Substitutions in a minibinder against an RNHCP domain-containing protein

The target is an RNHCP domain-containing protein from Syntrophomonadaceae, and may represent one domain of the full protein. Its sequence is: MLKPEGVKLSIQCPACKRSSEEYSWTMKTAAMFSIGEDTCPGVLQVMLATLDGEGEYFDGYRMVCPRCHNGVNFDEIQLPAEEEIRAYAEAAGEEYRNLWL

The binding site is mostly helical, with contributions from loops and a strand. The starting design, a helical minibinder of 91 residues, is: SLERLREDLRRFARAVEEAAAARRRRMEGVSEEDREFIEGALQAFRRLVRKGLLARSEEQHEVAMEVLDRFRDDLLEIMDEAIEEARRRAQ

Modelled complex:
Amino acid sequence: MLKPEGVKLSIQCPACKRSSEEYSWTMKTAAMFSIGEDTCPGVLQVMLATLDGEGEYFDGYRMVCPRCHNGVNFDEIQLPAEEEIRAYAEAAGEEYRNLWL
Amino acid sequence: SLERLREDLRRFARAVEEAAAARRRRMEGVSEEDREFIEGALQAFRRLVRKGLLARSEEQHEVAMEVLDRFRDDLLEIMDEAIEEARRRAQ
């Protein structure tokens, strides 16, 4: 079994076509959109909600590509395989999954 | 080790808080709107630090620090600009 730090989840940017790890997307997105008293979910939380049939809570979720800095709507990405997302979520742990940015 | 990197991040965060506190003492003439924006940005910084402390690898820690370094620079610049504008208005 791989150590938790070895499990990665990559998302391809639809604008620049380069891929980055979910953590990078989440950190960059939070830095852009989590100002004020507002919080925004991490990309992993939105993916999990979508898989669980609860994606409507995050309609219009925008992300920022850590490579090209373009804003990207979540519905523009190719979602990774469900089993890949769930394995990553387990490795990331409950605190990471529940931490609003 | 990840534990040492987390300690480095905590030290970084304390330095940012101290730099922000020093600037806060010079914000007497800054508008309520700018003060609210700055407070929101400081809270966003704190939330980013919490996420950075959850980095699971040196690679993730490096990503977090790159983001946090830029955010710190932007935050302190926004504060300095607000202070300077307030001083100009008081002339």
């Amino acid at each position: 079994m791989l150590k938790p730090e070895g499990v990665k989840l990559s998302i391809q940017c639809p604008a620049c076509k380069r891929s980055s790890e979910e953590y990078s997307w989440t950190m960059k997105t939070a830095a852009m959109f989590s100002i004020g008293e507002d919080t925004c979910p991490g990309v992993l939380q939105v993916m999990l909600a979508t898989l669980d049939g609860e994606g409507e809570y995050f309609d219009g979720y925008r992300m920022v590509c850590p490579r090209c800095h373009n804003g990207v709507n979540f519905d523009e990405i190719q979602l990774p395989a469900e089993e890949e997302i769930r394995a990553y979520a387990e490795a990331a742990g409950e605190e990471y999954r529940n931490l609003w940015l | 080790s990840l534990e040492r990197l987390r300690e480095d991040l905590r030290r970084f965060a304390r330095a940012v808080e101290e730099a922000a506190a020093a600037r806060r003492r010079r914000m007497e003439g800054v508008s309520e709107e700018d003060r609210e924006f700055i407070e929101g940005a400081l809270q966003a910084f704190r939330r980013l630090v919490r996420k950075g402390l959850l980095a699971r690898s040196e690679e993730q820690h490096e990503v977090a620090m790159e983001v946090l370094d830029r955010f710190r620079d932007d935050l302190l610049e926004i504060m300095d600009e607000a202070i300077e504008e307030a001083r100009r208005r008081a002339q």

The site includes one helical stretch around target Y23, M27 and A31, a second from Y88 to Y96, and loops carrying I35, L99 and L101. The binder meets it with its second and third helices and the loop between them. All structures and outcomes described here are computed predictions, and none has been checked by experiment. Each step makes substitutions in the working design, meaning the best binder so far, and is compared with it.

The first step substitutes R to K at position 56, in the binder's loop, where the arginine hydrogen-bonds to target Y88 and rests against A92. Predicted affinity decreases sharply. The lysine still touches target A92 but makes no bond to Y88, and binder R47 loses its hydrogen bond to the backbone of target G36. Since the charge is unchanged, the reach and bonding geometry of arginine probably matter.

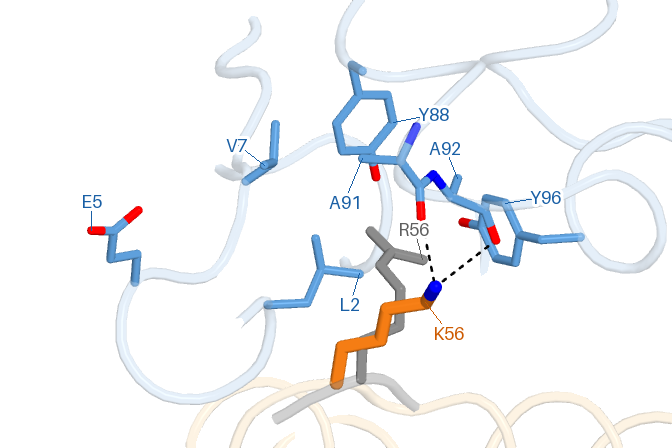
R to K at position 56, with the old side chain gray, the new one orange, and target residues including Y88 and A92 blue. Only one of the repeated predictions is pictured each time, with dashes for its possible hydrogen bonds; a bond that most other predictions lack is treated as absent in the text.

In the third helix, A to K at position 64 replaces a methyl group that lies against target Y23. The variant is predicted to bind far worse, and it cannot be placed reliably on the target. A long, charged side chain probably has too little room beside the tyrosine ring.

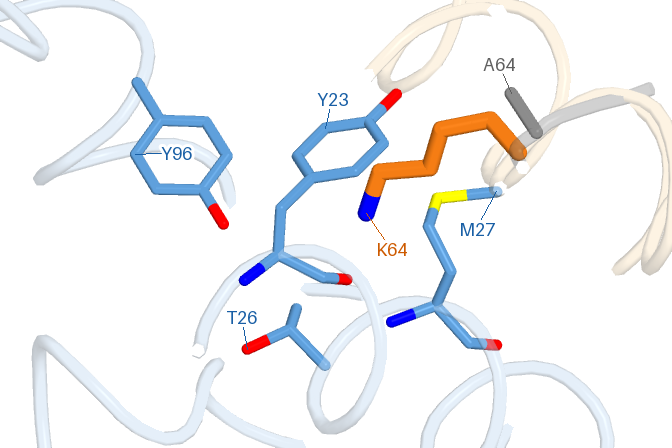
A to K at position 64, overlaid on the working design's pose near target Y23 and M27.

The next substitution is K to E at position 51, in the second helix. This lysine contacts target M27, Y96, L99 and L101 and hydrogen-bonds to the backbone of L99, while its own backbone bonds to Y23. The modelled interface deteriorates severely, leaving no dependable pose. A likely cause is the cost of placing a carboxylate among largely hydrophobic neighbours.

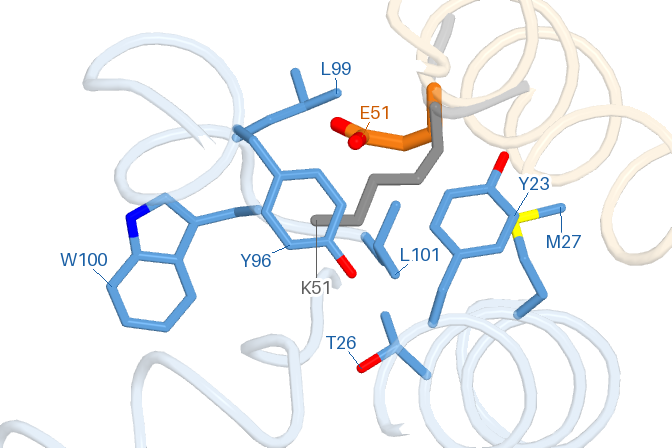
K to E at position 51, overlaid on the working design's pose among target M27, Y96, L99 and L101.

One step combines L to A at position 48, L to A at position 54 and A to S at position 64. Binder L48 lies against target A30 and A31, binder L54 against E95 and Y96, and binder A64 against Y23. A large decrease in predicted affinity follows, and the binding geometry becomes uncertain. Shortening two leucines plausibly removes needed nonpolar surface, although their effects cannot be separated from that of the serine.

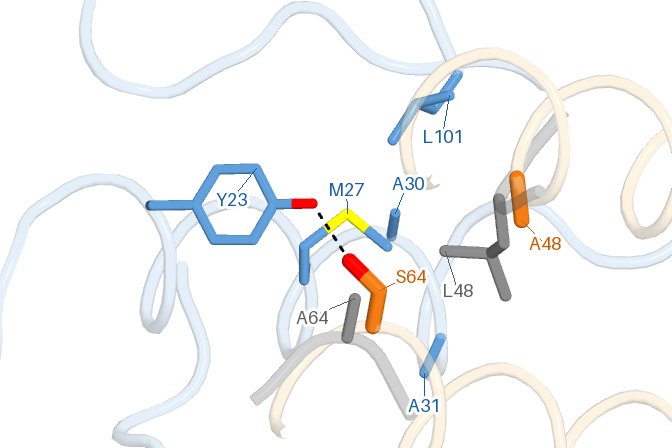
L to A at position 48 and A to S at position 64, with target Y23, M27, A30 and A31.

In the binder's loop, A to Y at position 55 changes a residue that only grazes target Y23. This design is predicted to bind much worse and has no well-defined placement. The alanine's slight contact does not explain the result, though the loop may lack space for an aromatic ring.

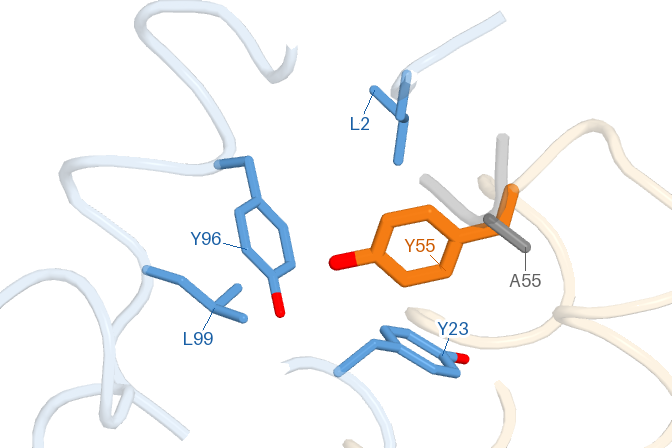
A to Y at position 55, with target Y23, Y96 and L99.

R to E at position 56 reverses the charge of the residue that meets target Y88 and A92. The modelled interface deteriorates greatly, and no new contacts can be assigned with confidence. Glutamate is shorter than arginine and, like lysine, lacks its guanidinium group, so both results are consistent with a specific need for the arginine's bond to target Y88.

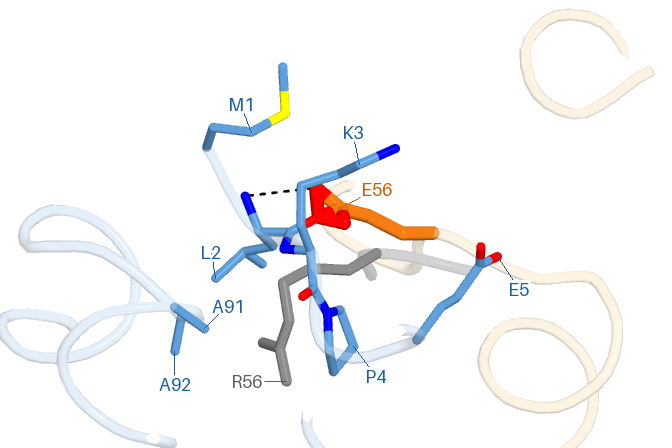
R to E at position 56, with target K3, E5, A91 and A92.

Three aromatic residues enter together through G to W at position 52, R to Y at position 56 and A to F at position 64. The glycine makes marginal contact with target Y23 and M27, the arginine bonds to Y88, and the alanine touches Y23. Predicted affinity decreases steeply, with no trustworthy pose. Crowding around target Y23 is plausible, but removing the arginine could be enough in itself.

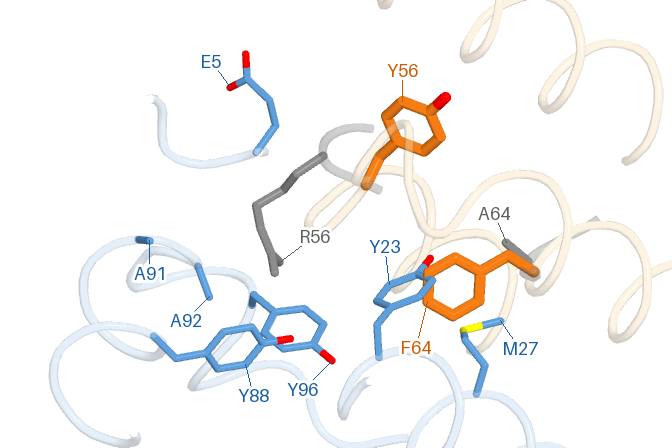
R to Y at position 56 and A to F at position 64, overlaid on the working design's pose near target Y23, M27 and Y88.

Early in the third helix, E to L at position 59 replaces a glutamate that forms a salt bridge with target K8. The binder is predicted to bind far worse, and its position on the target is unresolved. Leucine cannot pair with the lysine's charge, which suggests that this salt bridge helps to anchor the helix.

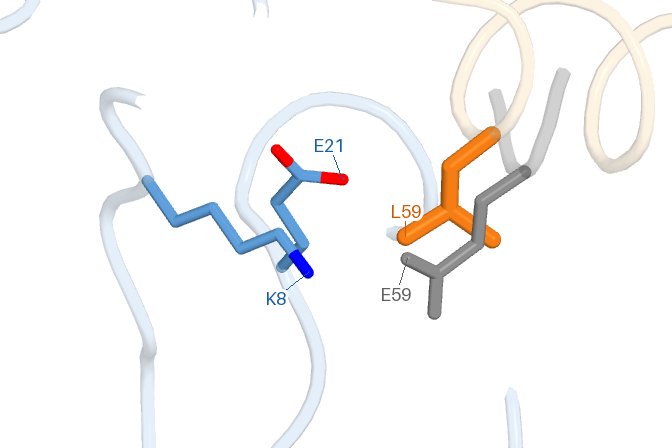
E to L at position 59, overlaid on the working design's pose beside target K8 and E21.

A to G at position 55 removes the side chain of the loop residue that brushes target Y23. The modelled interface deteriorates sharply and yields no reliable arrangement. Contacts offer little explanation. Because both a larger and a smaller residue fare poorly here, alanine may help to set the shape of the loop that presents binder R56.

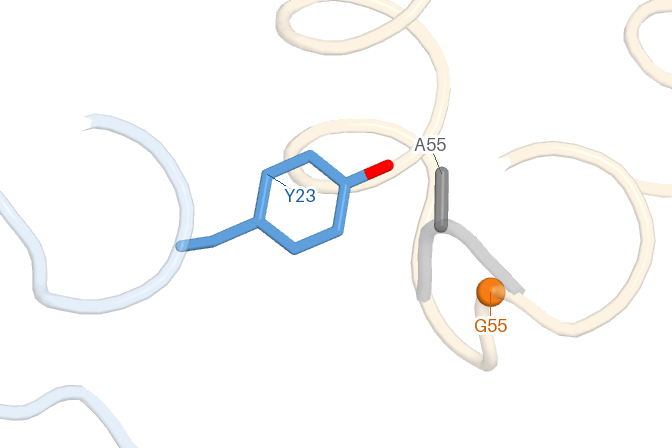
A to G at position 55, overlaid on the working design's pose beside target Y23.

The following step makes G to P at position 52, R to Q at position 56 and Q to F at position 60. Binder G52 sits at the fringe of target Y23 and M27, binder R56 meets Y88 and A92, and binder Q60 hydrogen-bonds to E21 and touches Y23. Predicted affinity decreases greatly, and the model settles on no clear pose. Proline may distort the second helix, and two hydrogen bonds are put at risk, but the individual contributions are unknown.

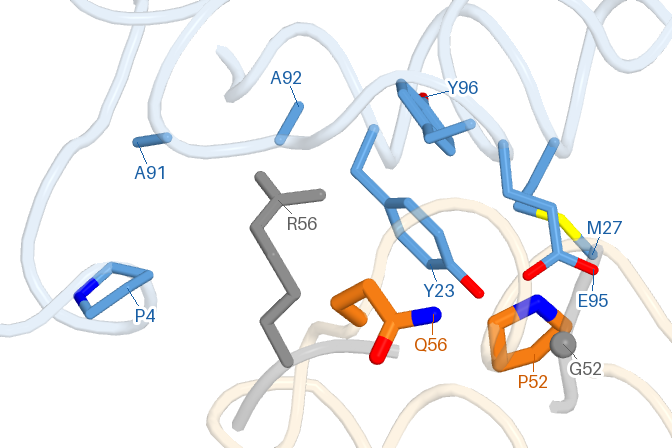
R to Q at position 56 and G to P at position 52, overlaid on the working design's pose near target Y23, M27, A92 and Y96.

A to Q at position 41 is then combined with R to F at position 56 and A to V at position 64. Binder A41 lightly touches target I35 and G36, while the arginine engages Y88 and the other alanine Y23. The combination is predicted to bind much worse, with contacts too uncertain to describe. Loss of the arginine is again a possible cause, so the step says little about the other two positions.

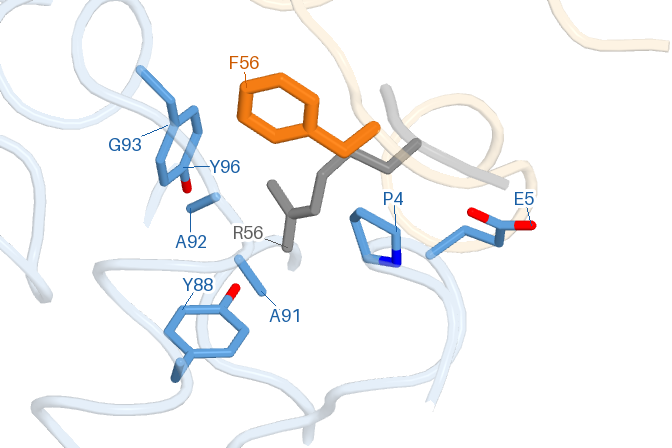
R to F at position 56, overlaid on the working design's pose near target Y88, A92 and Y96.

Another step brings together R to E at position 24, G to R at position 40 and V to E at position 67. Binder R24, in the first helix, has no persistent target contact. Binder G40 shares a backbone-to-backbone hydrogen bond with target G36, and binder V67 touches target M27. The modelled interface improves, and all three substitutions pass into the working design.

The new E67 keeps the contact with target M27, extends to K28 and A31, and forms a salt bridge with K28. Binder E24 still has no steady partner on the target, and R40 only skims target I35, without the former backbone bond. Elsewhere, binder A41 now rests against target I35 and binder V63 against M27, while binder R47 loses its bond to the G36 backbone. The salt bridge is the most evident explanation for the gain, but no variant isolates it.

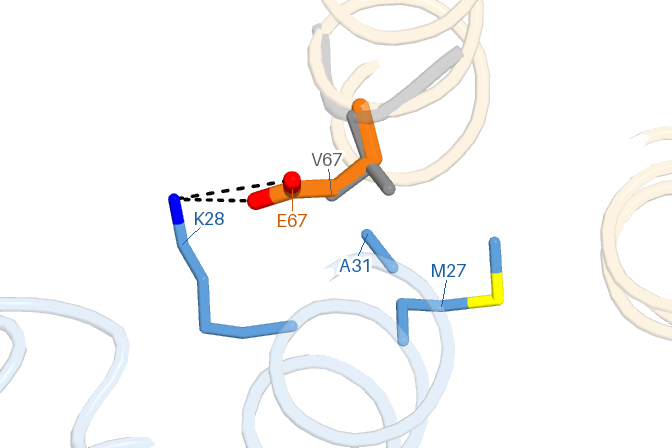
V to E at position 67, with target M27, K28 and A31.

On this background, a step makes F to K at position 37, K to E at position 51 and R to W at position 70. The phenylalanine covers target I35, the lysine lies among T26, M27, Y96, L99 and L101, and the arginine is close to the like-charged K28. Predicted affinity decreases sharply, and no credible pose emerges. Glutamate at position 51 was strongly unfavorable alone and may account for this result too.

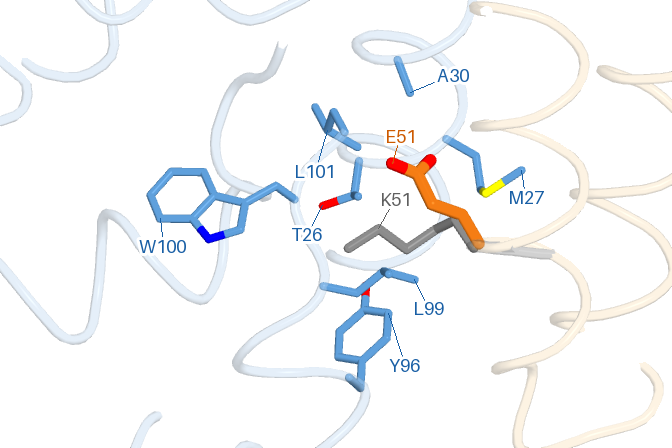
K to E at position 51, overlaid on the working design's pose among target T26, M27, Y96, L99 and L101.

Next come R to Y at position 40, Q to L at position 60 and R to F at position 70. Binder R40 has slight contact with target I35, binder Q60 bonds to E21 and touches Y23, and binder R70 neighbours K28. The modelled interface deteriorates severely, and its geometry is left undetermined. Leucine cannot keep the hydrogen bond to target E21, which may outweigh any relief of repulsion near K28, though either aromatic residue could also contribute.

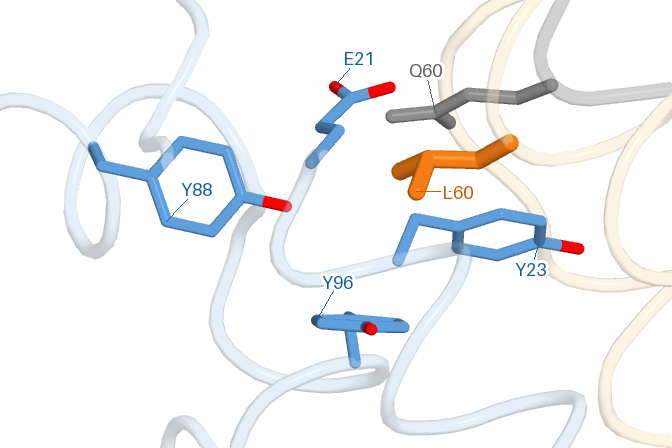
Q to L at position 60, overlaid on the working design's pose near target E21 and Y23.

F to I at position 71 exchanges one hydrophobic side chain for another where the third helix meets target A31 and I35. The variant is predicted to bind worse. Isoleucine retains both partners, and binder F37 gains contact with target G36. However, binder R47 loses its bond to the backbone of target S34, binder K51 its contact with T26, and binder L54 its contact with L99. The smaller, branched side chain may alter how the neighbouring second helix sits.

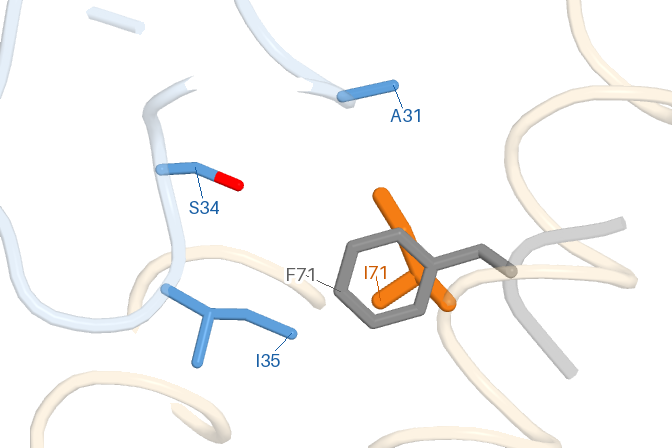
F to I at position 71, with target A31, S34 and I35.

In and around the binder's loop, a step makes L to F at position 54, S to N at position 57 and Q to L at position 60. The leucine contacts target E95, Y96 and L99, the serine touches E5, and the glutamine bonds to E21. Predicted affinity decreases by a wide margin, without a dependable model of the complex. Both variants with leucine at position 60 fare poorly, hinting that the bond to target E21 matters, but neither tests it alone.

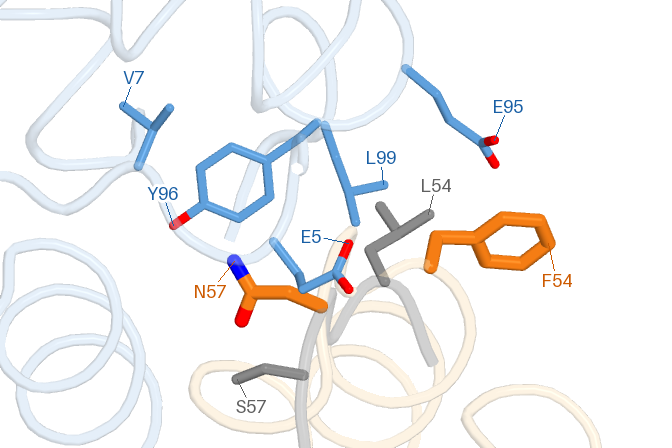
L to F at position 54 and S to N at position 57, overlaid on the working design's pose near target E5, E95, Y96 and L99.

K to L at position 51 replaces the lysine that lies among target T26, M27, Y96, L99 and L101 and bonds to the L99 backbone. Predicted affinity increases, and the substitution joins the working design. Leucine gives up that bond but keeps all these neighbours and the bond from its own backbone to target Y23, and it now also lies against Y23. Binder A64 gains contact with target M27, while binder L54 loses L99. This pocket appears to favor nonpolar surface, which leucine supplies well, lysine supplies through its hydrocarbon stem, and glutamate supplies poorly.

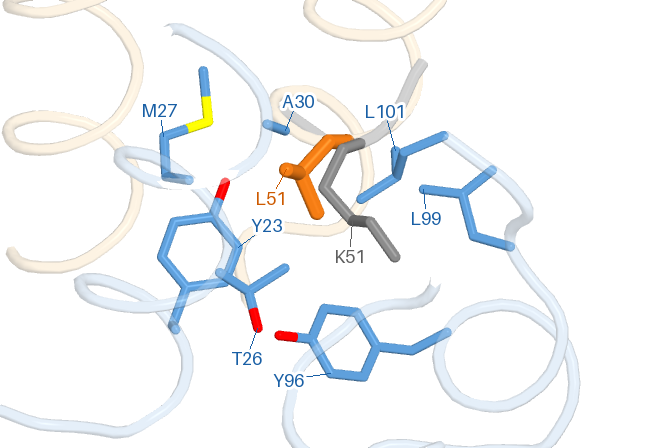
K to L at position 51, with target Y23, T26, M27, Y96, L99 and L101.

The best design overall carries R to E at position 24, G to R at position 40, K to L at position 51 and V to E at position 67. It is predicted to bind far better than the starting design, and its interface is modelled with confidence. Its sequence is: SLERLREDLRRFARAVEEAAAARERRMEGVSEEDREFIERALQAFRRLVRLGLLARSEEQHEVAMEELDRFRDDLLEIMDEAIEEARRRAQ

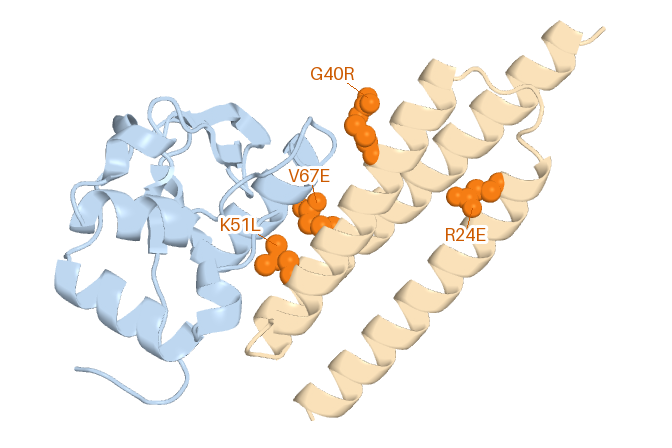
The final complex, with the target pale blue, the binder pale orange, and side chains that differ from the start as orange spheres.

The predictions favor a binder with a hydrophobic centre and specific polar contacts around it. Leucine at binder position 51 suits the pocket formed by target Y23, M27, Y96, L99 and L101, with binder L48, L54 and V63 extending the nonpolar surface. Binder F37, A41, A44 and F71 surround target I35, and phenylalanine is preferred to isoleucine at position 71. Among the polar contacts, single substitutions support arginine at position 56 for target Y88 and glutamate at position 59 for target K8. Glutamate at position 67 for target K28 and glutamine at position 60 for target E21 are supported only by combined substitutions, and the bond from binder R47 to the backbone of target S34 is modelled but not directly probed.

The predictions disfavor a negative charge at position 51 and the replacement of binder R56, even by lysine. They also favor keeping alanine at positions 55 and 64, close to target Y23: position 55 accepts neither tyrosine nor glycine, and every variant with a larger residue at position 64 is predicted to bind far worse, although only lysine is tested there alone.